Q: What surface does this minibinder cover on its target, a DUF4145 domain-containing protein from Weissella?

Target: MVQEFVAVSYESSNRVNYNYAPSIDNVPDILKAKFPEFYAAYTEAREVESDGHMRSAGMSYRFSLETLIKDYAKSRWPDKSDNIDSLMMGSIIKNYFNSADDPLHHLFTASAWLGNDQTHTIPKHPDKGLNEFKEFLQATQFIIAGQLHSELAQKFIEEGN

Starting binder: DESLKQIEAKLLKILIKKPDKYPKQAKEIVLNAISRMVKEDFDPDDPDLIELVKLLKELKKVI

Modelled complex:
């Protein structure tokens, strides 16, 4: 929404830089604040992609998803941080995001499968399916951001404010 | 041992069931990504693909 509005406003002004700067992104602000390691990795992936290095970008986007999943899980279960750090992304999803009613469970698994093909599509071609992976990564961001805002609202209620 | 199609169907069902709970942008992204995958490989004899098409139509109604 905001990016589309900026693009529309652009039509009446200078077109020089708005669609090419890596610093212009759709990452929700709450994720930038709460998960700076994810944001740094995501930003690097966008820079590498904009430079035309698609295999490196694919690897970097997948690394950013793993970073986001780990840091979100650690924010939810801080007493489990050592266990979470020791796990592969698939195990984190299985152990910590295992509710059948949680869209994060299914979205994380689908996103991981697009990037984790150990038998048929080899990881050495991480630019295959990249657009679909980026879309699931963006959906992950929006769902986590919504859940964080909901958690903040719930805490505000429970604290009597 | 769930296939990707089965995982996608579960995700779609959750997004449909709670239409106001999740961001519209996330639902649109998931709709578009899965729709492109289905269009590339649609097979009328694959019940998982048939289910995905049905669920995609349902999600579109609630976005």
């Amino acid at each position: 929404m905001v990016q589309e509005f900026v693009a529309v406003s652009y039509e009446s002004s200078n077109r020089v830089n708005y669609n090419y700067a890596p610093s212009i992104d759709n990452v929700p602000d709450i994720l930038k604040a709460k998960f700076p390691e994810f944001y740094a990795a995501y930003t690097e992936a966008r820079e590498v992609e904009s430079d035309g290095h698609m295999r490196s970008a694919g690897m970097s986007y997948r690394f950013s998803l793993e970073t986001l999943i780990k840091d979100y899980a650690k924010s939810r279960w801080p007493d489990k941080s050592d266990n979470i750090d020791s796990l592969m992304m698939g195990s984190i999803i299985k152990n910590y995001f295992n509710s059948a009613d949680d869209p994060l469970h299914h979205l994380f698994t689908a996103s991981a499968w697009l990037g984790n093909d150990q038998t048929h599509t080899i990881p050495k071609h991480p630019d295959k399916g990249l657009n679909e992976f980026k879309e699931f990564l963006q959906a992950t961001q929006f769902i986590i951001a919504g859940q964080l805002h909901s958690e903040l609202a719930q805490k505000f209620i429970e604290e009597g404010n | 041992d769930e296939s990707l199609k089965q995982i996608e169907a579960k995700l779609l069902k959750i997004l449909i069931k709670k239409p106001d709970k999740y961001p519209k942008q996330a639902k649109e992204i998931v709709l578009n990504a899965i729709s492109r995958m289905v269009k590339e490989d649609f097979d009328p004899d694959d019940p998982d693909l048939i289910e995905l098409v049905k669920l995609l139509k349902e999600l579109k109604k609630v976005i």

A: It covers a mostly helical patch, largely hydrophobic but with several acidic residues. Binder helix 1 lies along target P103, H106, L107, A110, W113 and L114, while helix 2 meets target E135, F136, A139, F142 and I143. The binder has 63 residues, so every higher number belongs to the target. All structures and binding outcomes here are computed predictions, unsupported by experiment. Each trial modifies the best design so far, called the parent.

Q: The first trial is Q25->K, where the binder's glutamine rests against target F142. What happens?

A: Predicted binding is much weaker, and the model cannot place the binder reliably. Lysine brings a positive charge that may be poorly accommodated where the neutral glutamine sits.

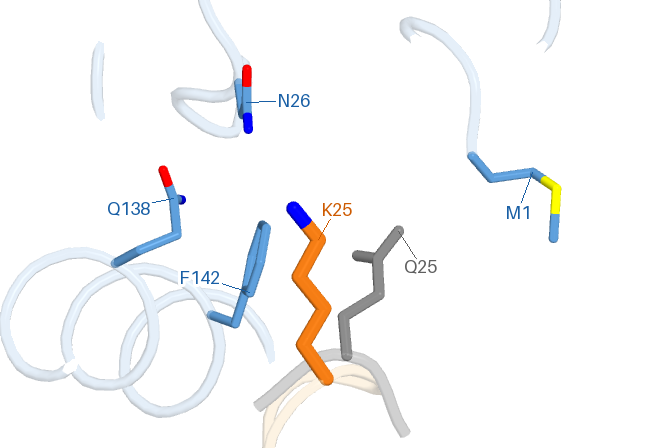
Q25->K near target Q138 and F142, with the old side chain gray, the new one orange and target residues blue. Dashes in these pictures mark polar contacts in a single prediction; the text goes by what most predictions agree on, which may be fewer bonds.

Q: What about D1->S, L15->F and Q25->K together? D1 has no stable target contact, L15 grazes P103, and Q25 meets F142.

A: This scores far below the parent, with no dependable pose. Q25->K does that by itself, so little can be learned about its companions.

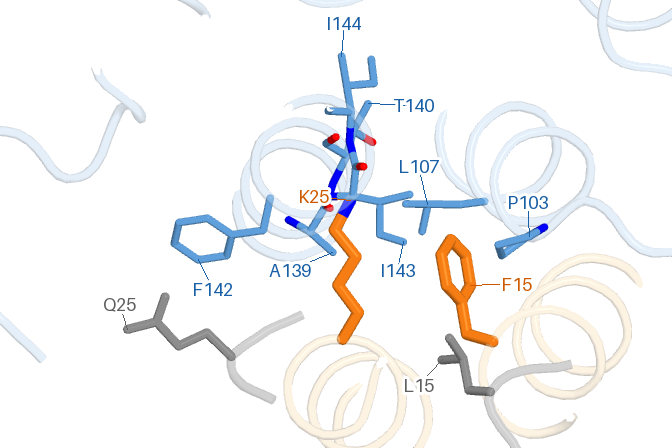
Q25->K and L15->F, with target P103, L107, F142 and I143.

Q: V53, in binder helix 3, makes no regular contact with the target. How does V53->K fare?

A: Predicted affinity falls. The lysine finds no target partner either, yet the binder sits differently. The contacts don't explain the loss.

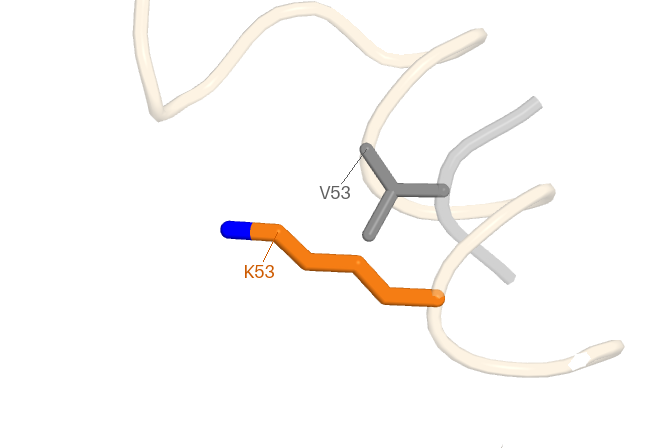
V53->K on the binder, with no target residue close enough to show.

Q: Next come E2->D, L4->I and A33->V. E2 has no lasting contact, L4 lies against A110 and L114, and A33 against E135 and F136. What follows?

A: The variant is far less likely to bind, by the model, and its placement is uncertain. Isoleucine and valine both branch next to the backbone, which could disturb the helices or their fit, but this trial cannot separate the mutations.

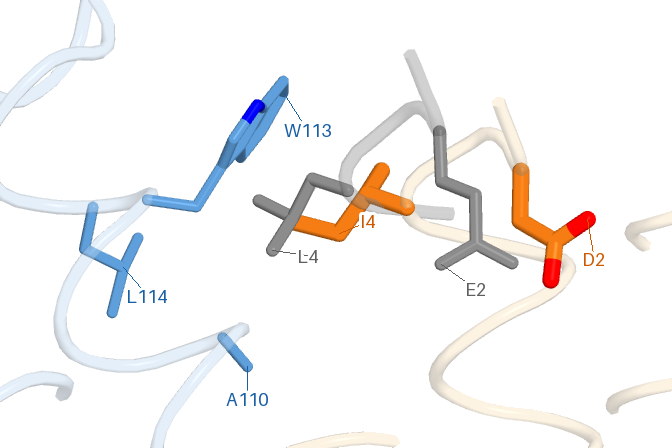
L4->I and E2->D, with target A110, W113 and L114.

Q: And A33->V alone, beside E135 and F136?

A: It is predicted to impair binding severely. No reliable pose emerges, so this mutation could account for the previous result. Alanine probably lets helix 2 approach the target more closely than valine's extra methyl groups allow.

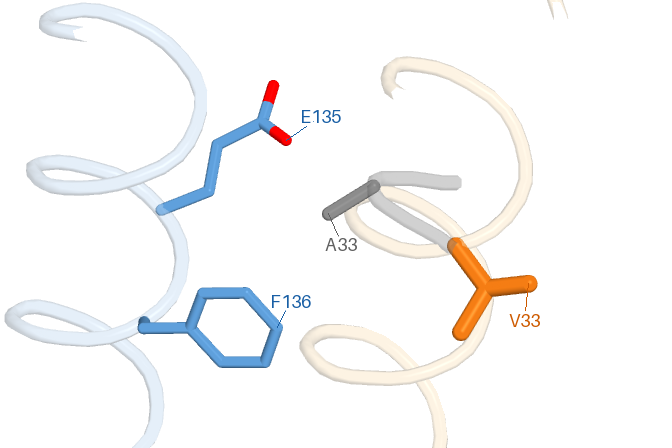
A33->V beside target E135 and F136.

Q: Suppose P23->V, A26->G and I29->L come together. P23 brushes F142, A26 touches A139 and I143, and I29 spans E135, Q138, A139 and F142.

A: Predicted binding is about the same, so the parent stays. In a different pose, V23 reaches I143, G26 only skims the surface, and L29 keeps the old contacts except E135. Gains and losses may cancel.

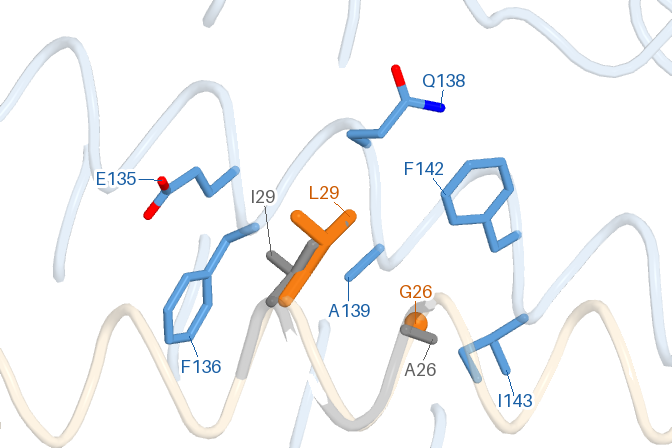
I29->L and A26->G, with target E135, Q138, A139, F142 and I143.

Q: What does P23->S do, at that loop proline lightly touching F142?

A: Predicted affinity rises sharply, and this becomes the parent. The pose shifts, and S23 settles against F142. Serine adds no hydrophobic bulk, so the likelier explanation is that removing proline's backbone constraint lets the loop and neighboring helix seat better.

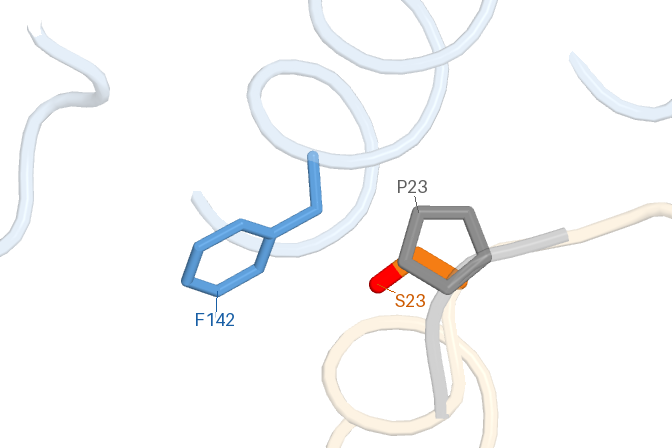
P23->S beside target F142.

Q: With S23 in place, consider K27->M, E40->D and F42->Y. Binder K27 and F42 have no stable target contacts, while E40 forms a salt bridge with K128 and lies near the similarly charged E132.

A: The combination scores far below the parent and has no trustworthy pose. The shorter aspartate might lose the salt bridge, or the other mutations might disturb the binder's own fold. None can be singled out.

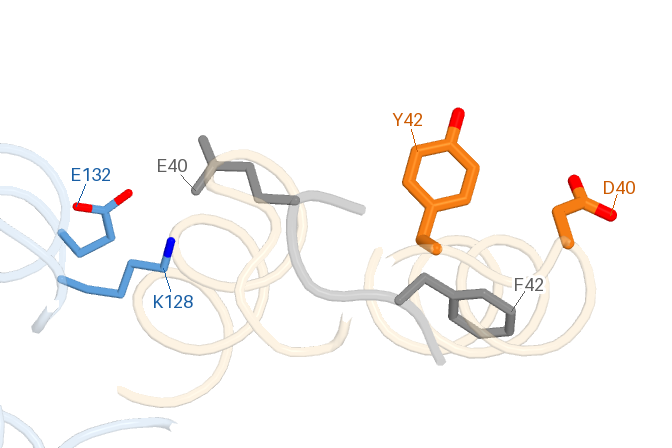
E40->D and F42->Y, with target K128 and E132.

Q: How about E8->L, L15->F and E40->D? E8 just grazes F136, L15 now has no consistent contact, and E40 pairs with K128 near E132.

A: Predicted binding is stronger, and all three mutations join S23 in the new parent. L8 presses against F136, and F15 bridges P103 and I143. D40 gives up both the salt bridge and the close approach to E132, while I14 loses H106 and M37 loses F136. Added hydrophobic coverage plausibly outweighs the losses, though no mutation is isolated. E40->D is evidently tolerable in this company.

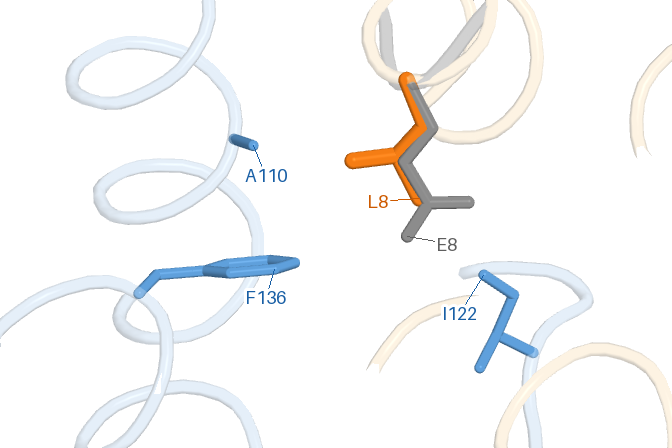
E8->L, with target A110, I122 and F136.

Q: Binder R36 forms a salt bridge with E135. What comes of R36->K?

A: It scores level with the parent and is not kept. K36 holds no steady contact, while binder Y22 picks up I143. Either the salt bridge contributes little, as is common for exposed ones, or the new contact compensates.

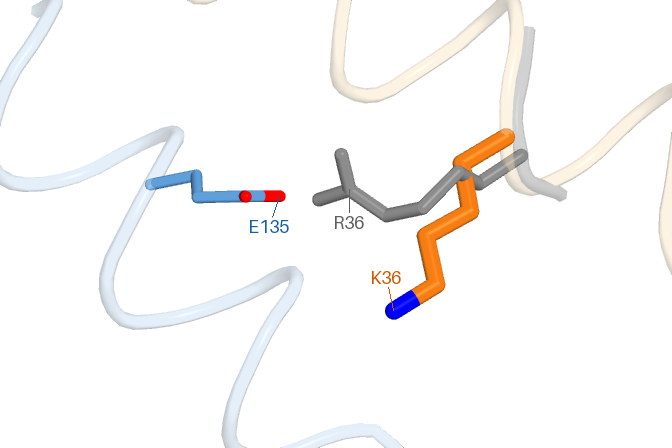
R36->K near target E135.

Q: And I34->R, where the isoleucine leans on F136?

A: Predicted affinity falls steeply. The arginine loses F136 and finds no other partner. A long, charged side chain is probably a poor substitute for compact hydrocarbon against this aromatic ring.

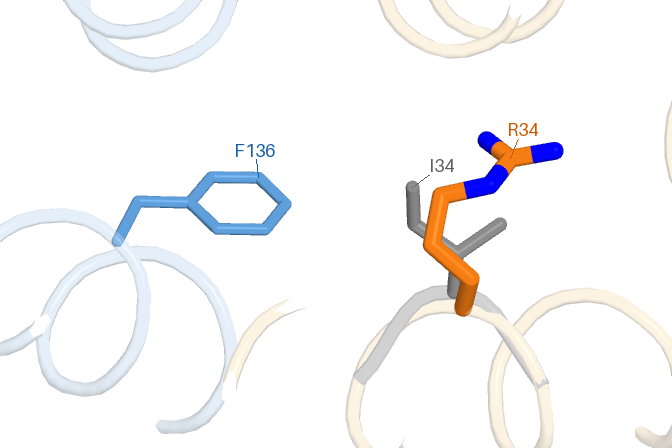
I34->R near target F136.

Q: L11 sits among P103, H106 and L107. What does the model make of L11->M?

A: There is little change in predicted binding, and the parent stands. Methionine retains H106 and L107 but lets go of P103. A flexible hydrophobic side chain of similar size seems to do much the same job.

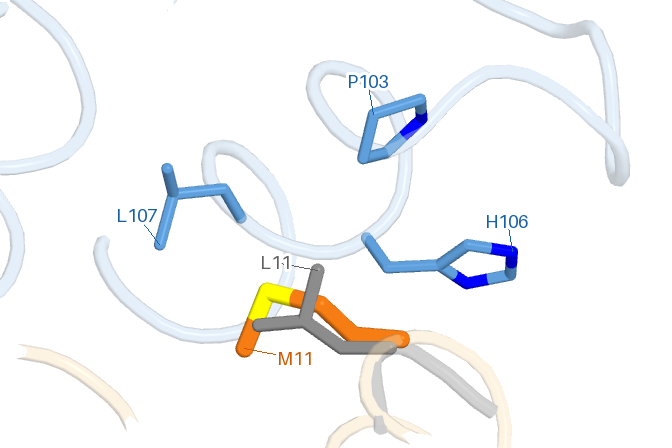
L11->M, with target P103, H106 and L107.

Q: Take S3->V, I7->L and L8->E. S3 brushes W113, I7 covers H106, T109 and A110, and L8 touches F136. What is the result?

A: Together they are predicted to impair binding greatly, leaving the pose unresolved. Glutamate puts a charge back beside F136, and leucine reshapes a central contact. Earlier parents dock with E8, however, so that reversal may not be the whole explanation.

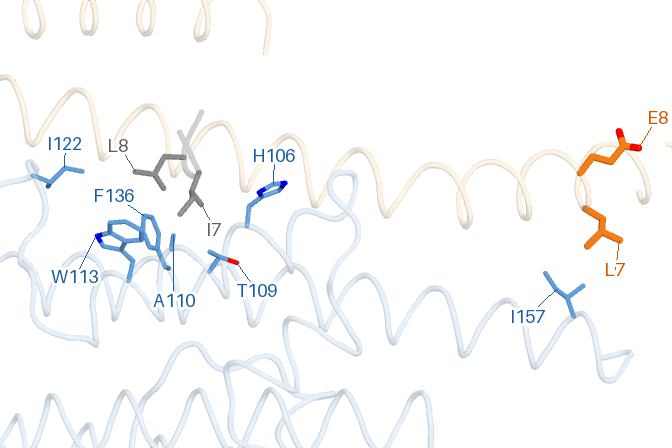
I7->L and L8->E, with target H106, T109, A110, W113 and F136.

Q: What about A26->V, where the alanine faces A139 and I143?

A: Predicted affinity holds roughly steady, so alanine stays. V26 touches F142 and I143, and its neighbors adjust. Y22 gains I143, and A33 and M37 gain F136, while F15 loses I143, S23 loses F142 and I29 loses A139. The interface appears to absorb the bulk by trading contacts.

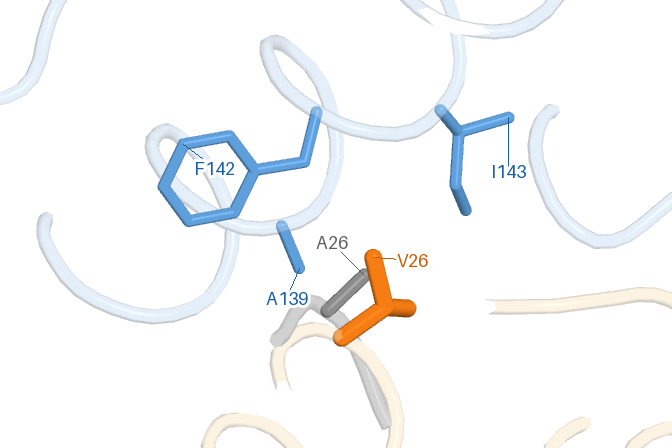
A26->V, with target A139, F142 and I143.

Q: Now L4->N, I34->F and R36->K. L4 lies against A110, W113 and L114, I34 meets F136, and R36 pairs with E135. How do they fare?

A: Predicted binding is far weaker. N4 keeps only W113, and L11 loses H106, although F34 still meets F136 and K36 pairs with E135 here. A polar asparagine on a hydrophobic patch is a plausible cause, but the larger phenylalanine could also fit badly. R36->K alone makes little difference.

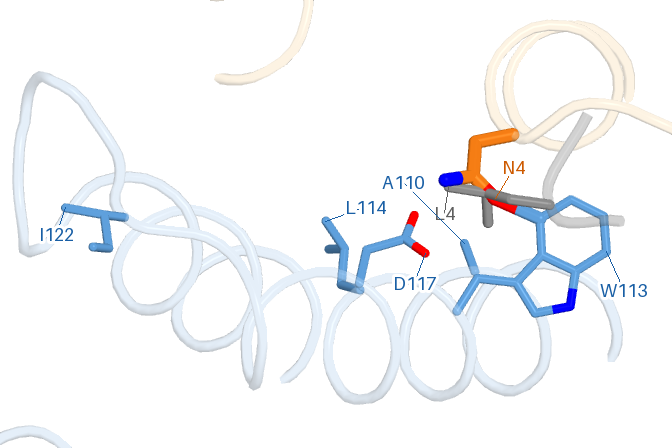
L4->N, with target A110, W113 and L114.

Q: D40 has no persistent target contact. What does D40->Y do?

A: It scores about even with the parent and is not carried forward. The tyrosine lies against K128, and A33 gains F136. These added contacts seem to bring little net benefit.

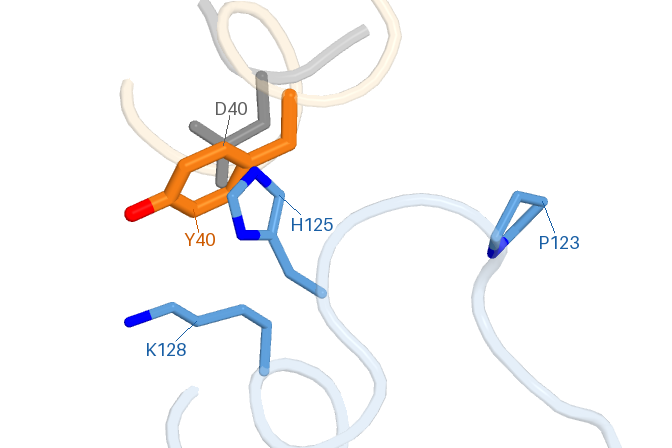
D40->Y, with target P123, H125 and K128.

Q: Which design comes out best overall?

A: The one carrying P23->S, E8->L, L15->F and E40->D. It scores far above the start, and its interface is predicted with confidence.

Final binder: DESLKQILAKLLKIFIKKPDKYSKQAKEIVLNAISRMVKDDFDPDDPDLIELVKLLKELKKVI

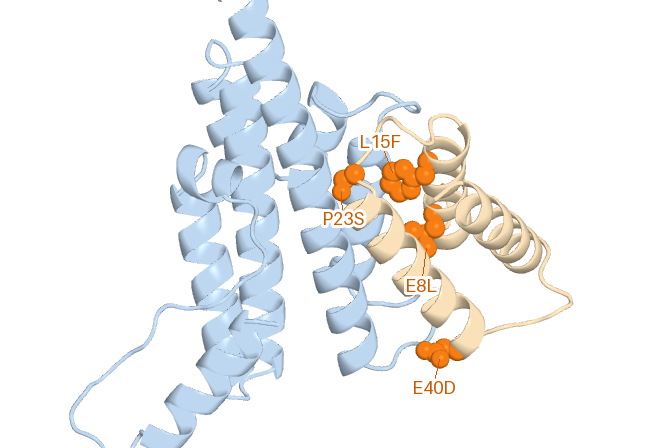
The final complex, with the target pale blue, the binder pale orange and side chains that differ from the start as orange spheres.

Q: So what does this target want from a binder?

A: The predictions favor closely fitted hydrophobic side chains on two helices. On binder helix 1, L4, I7 and L11 cover the target from P103 to L114, with methionine also acceptable at 11. L8 and F15, favored as part of a group, extend that coverage to F136 and I143. In the loop, serine at 23 is strongly preferred to proline beside F142.

On helix 2, the model favors neutral glutamine over lysine at 25, small alanine over valine at 33, and isoleucine over arginine at 34. I29 spans the target helix around A139, and position 26 accepts alanine or valine. The salt bridge at 36 appears dispensable, and aspartate and tyrosine serve about equally at 40.

The clearest things to avoid, by these predictions, are positive charge at 25 or 34, facing the target's phenylalanines, and branched bulk at 33. A polar residue at 4 is suspect, and lysine at 53 shows that even a position outside the interface can lower predicted affinity.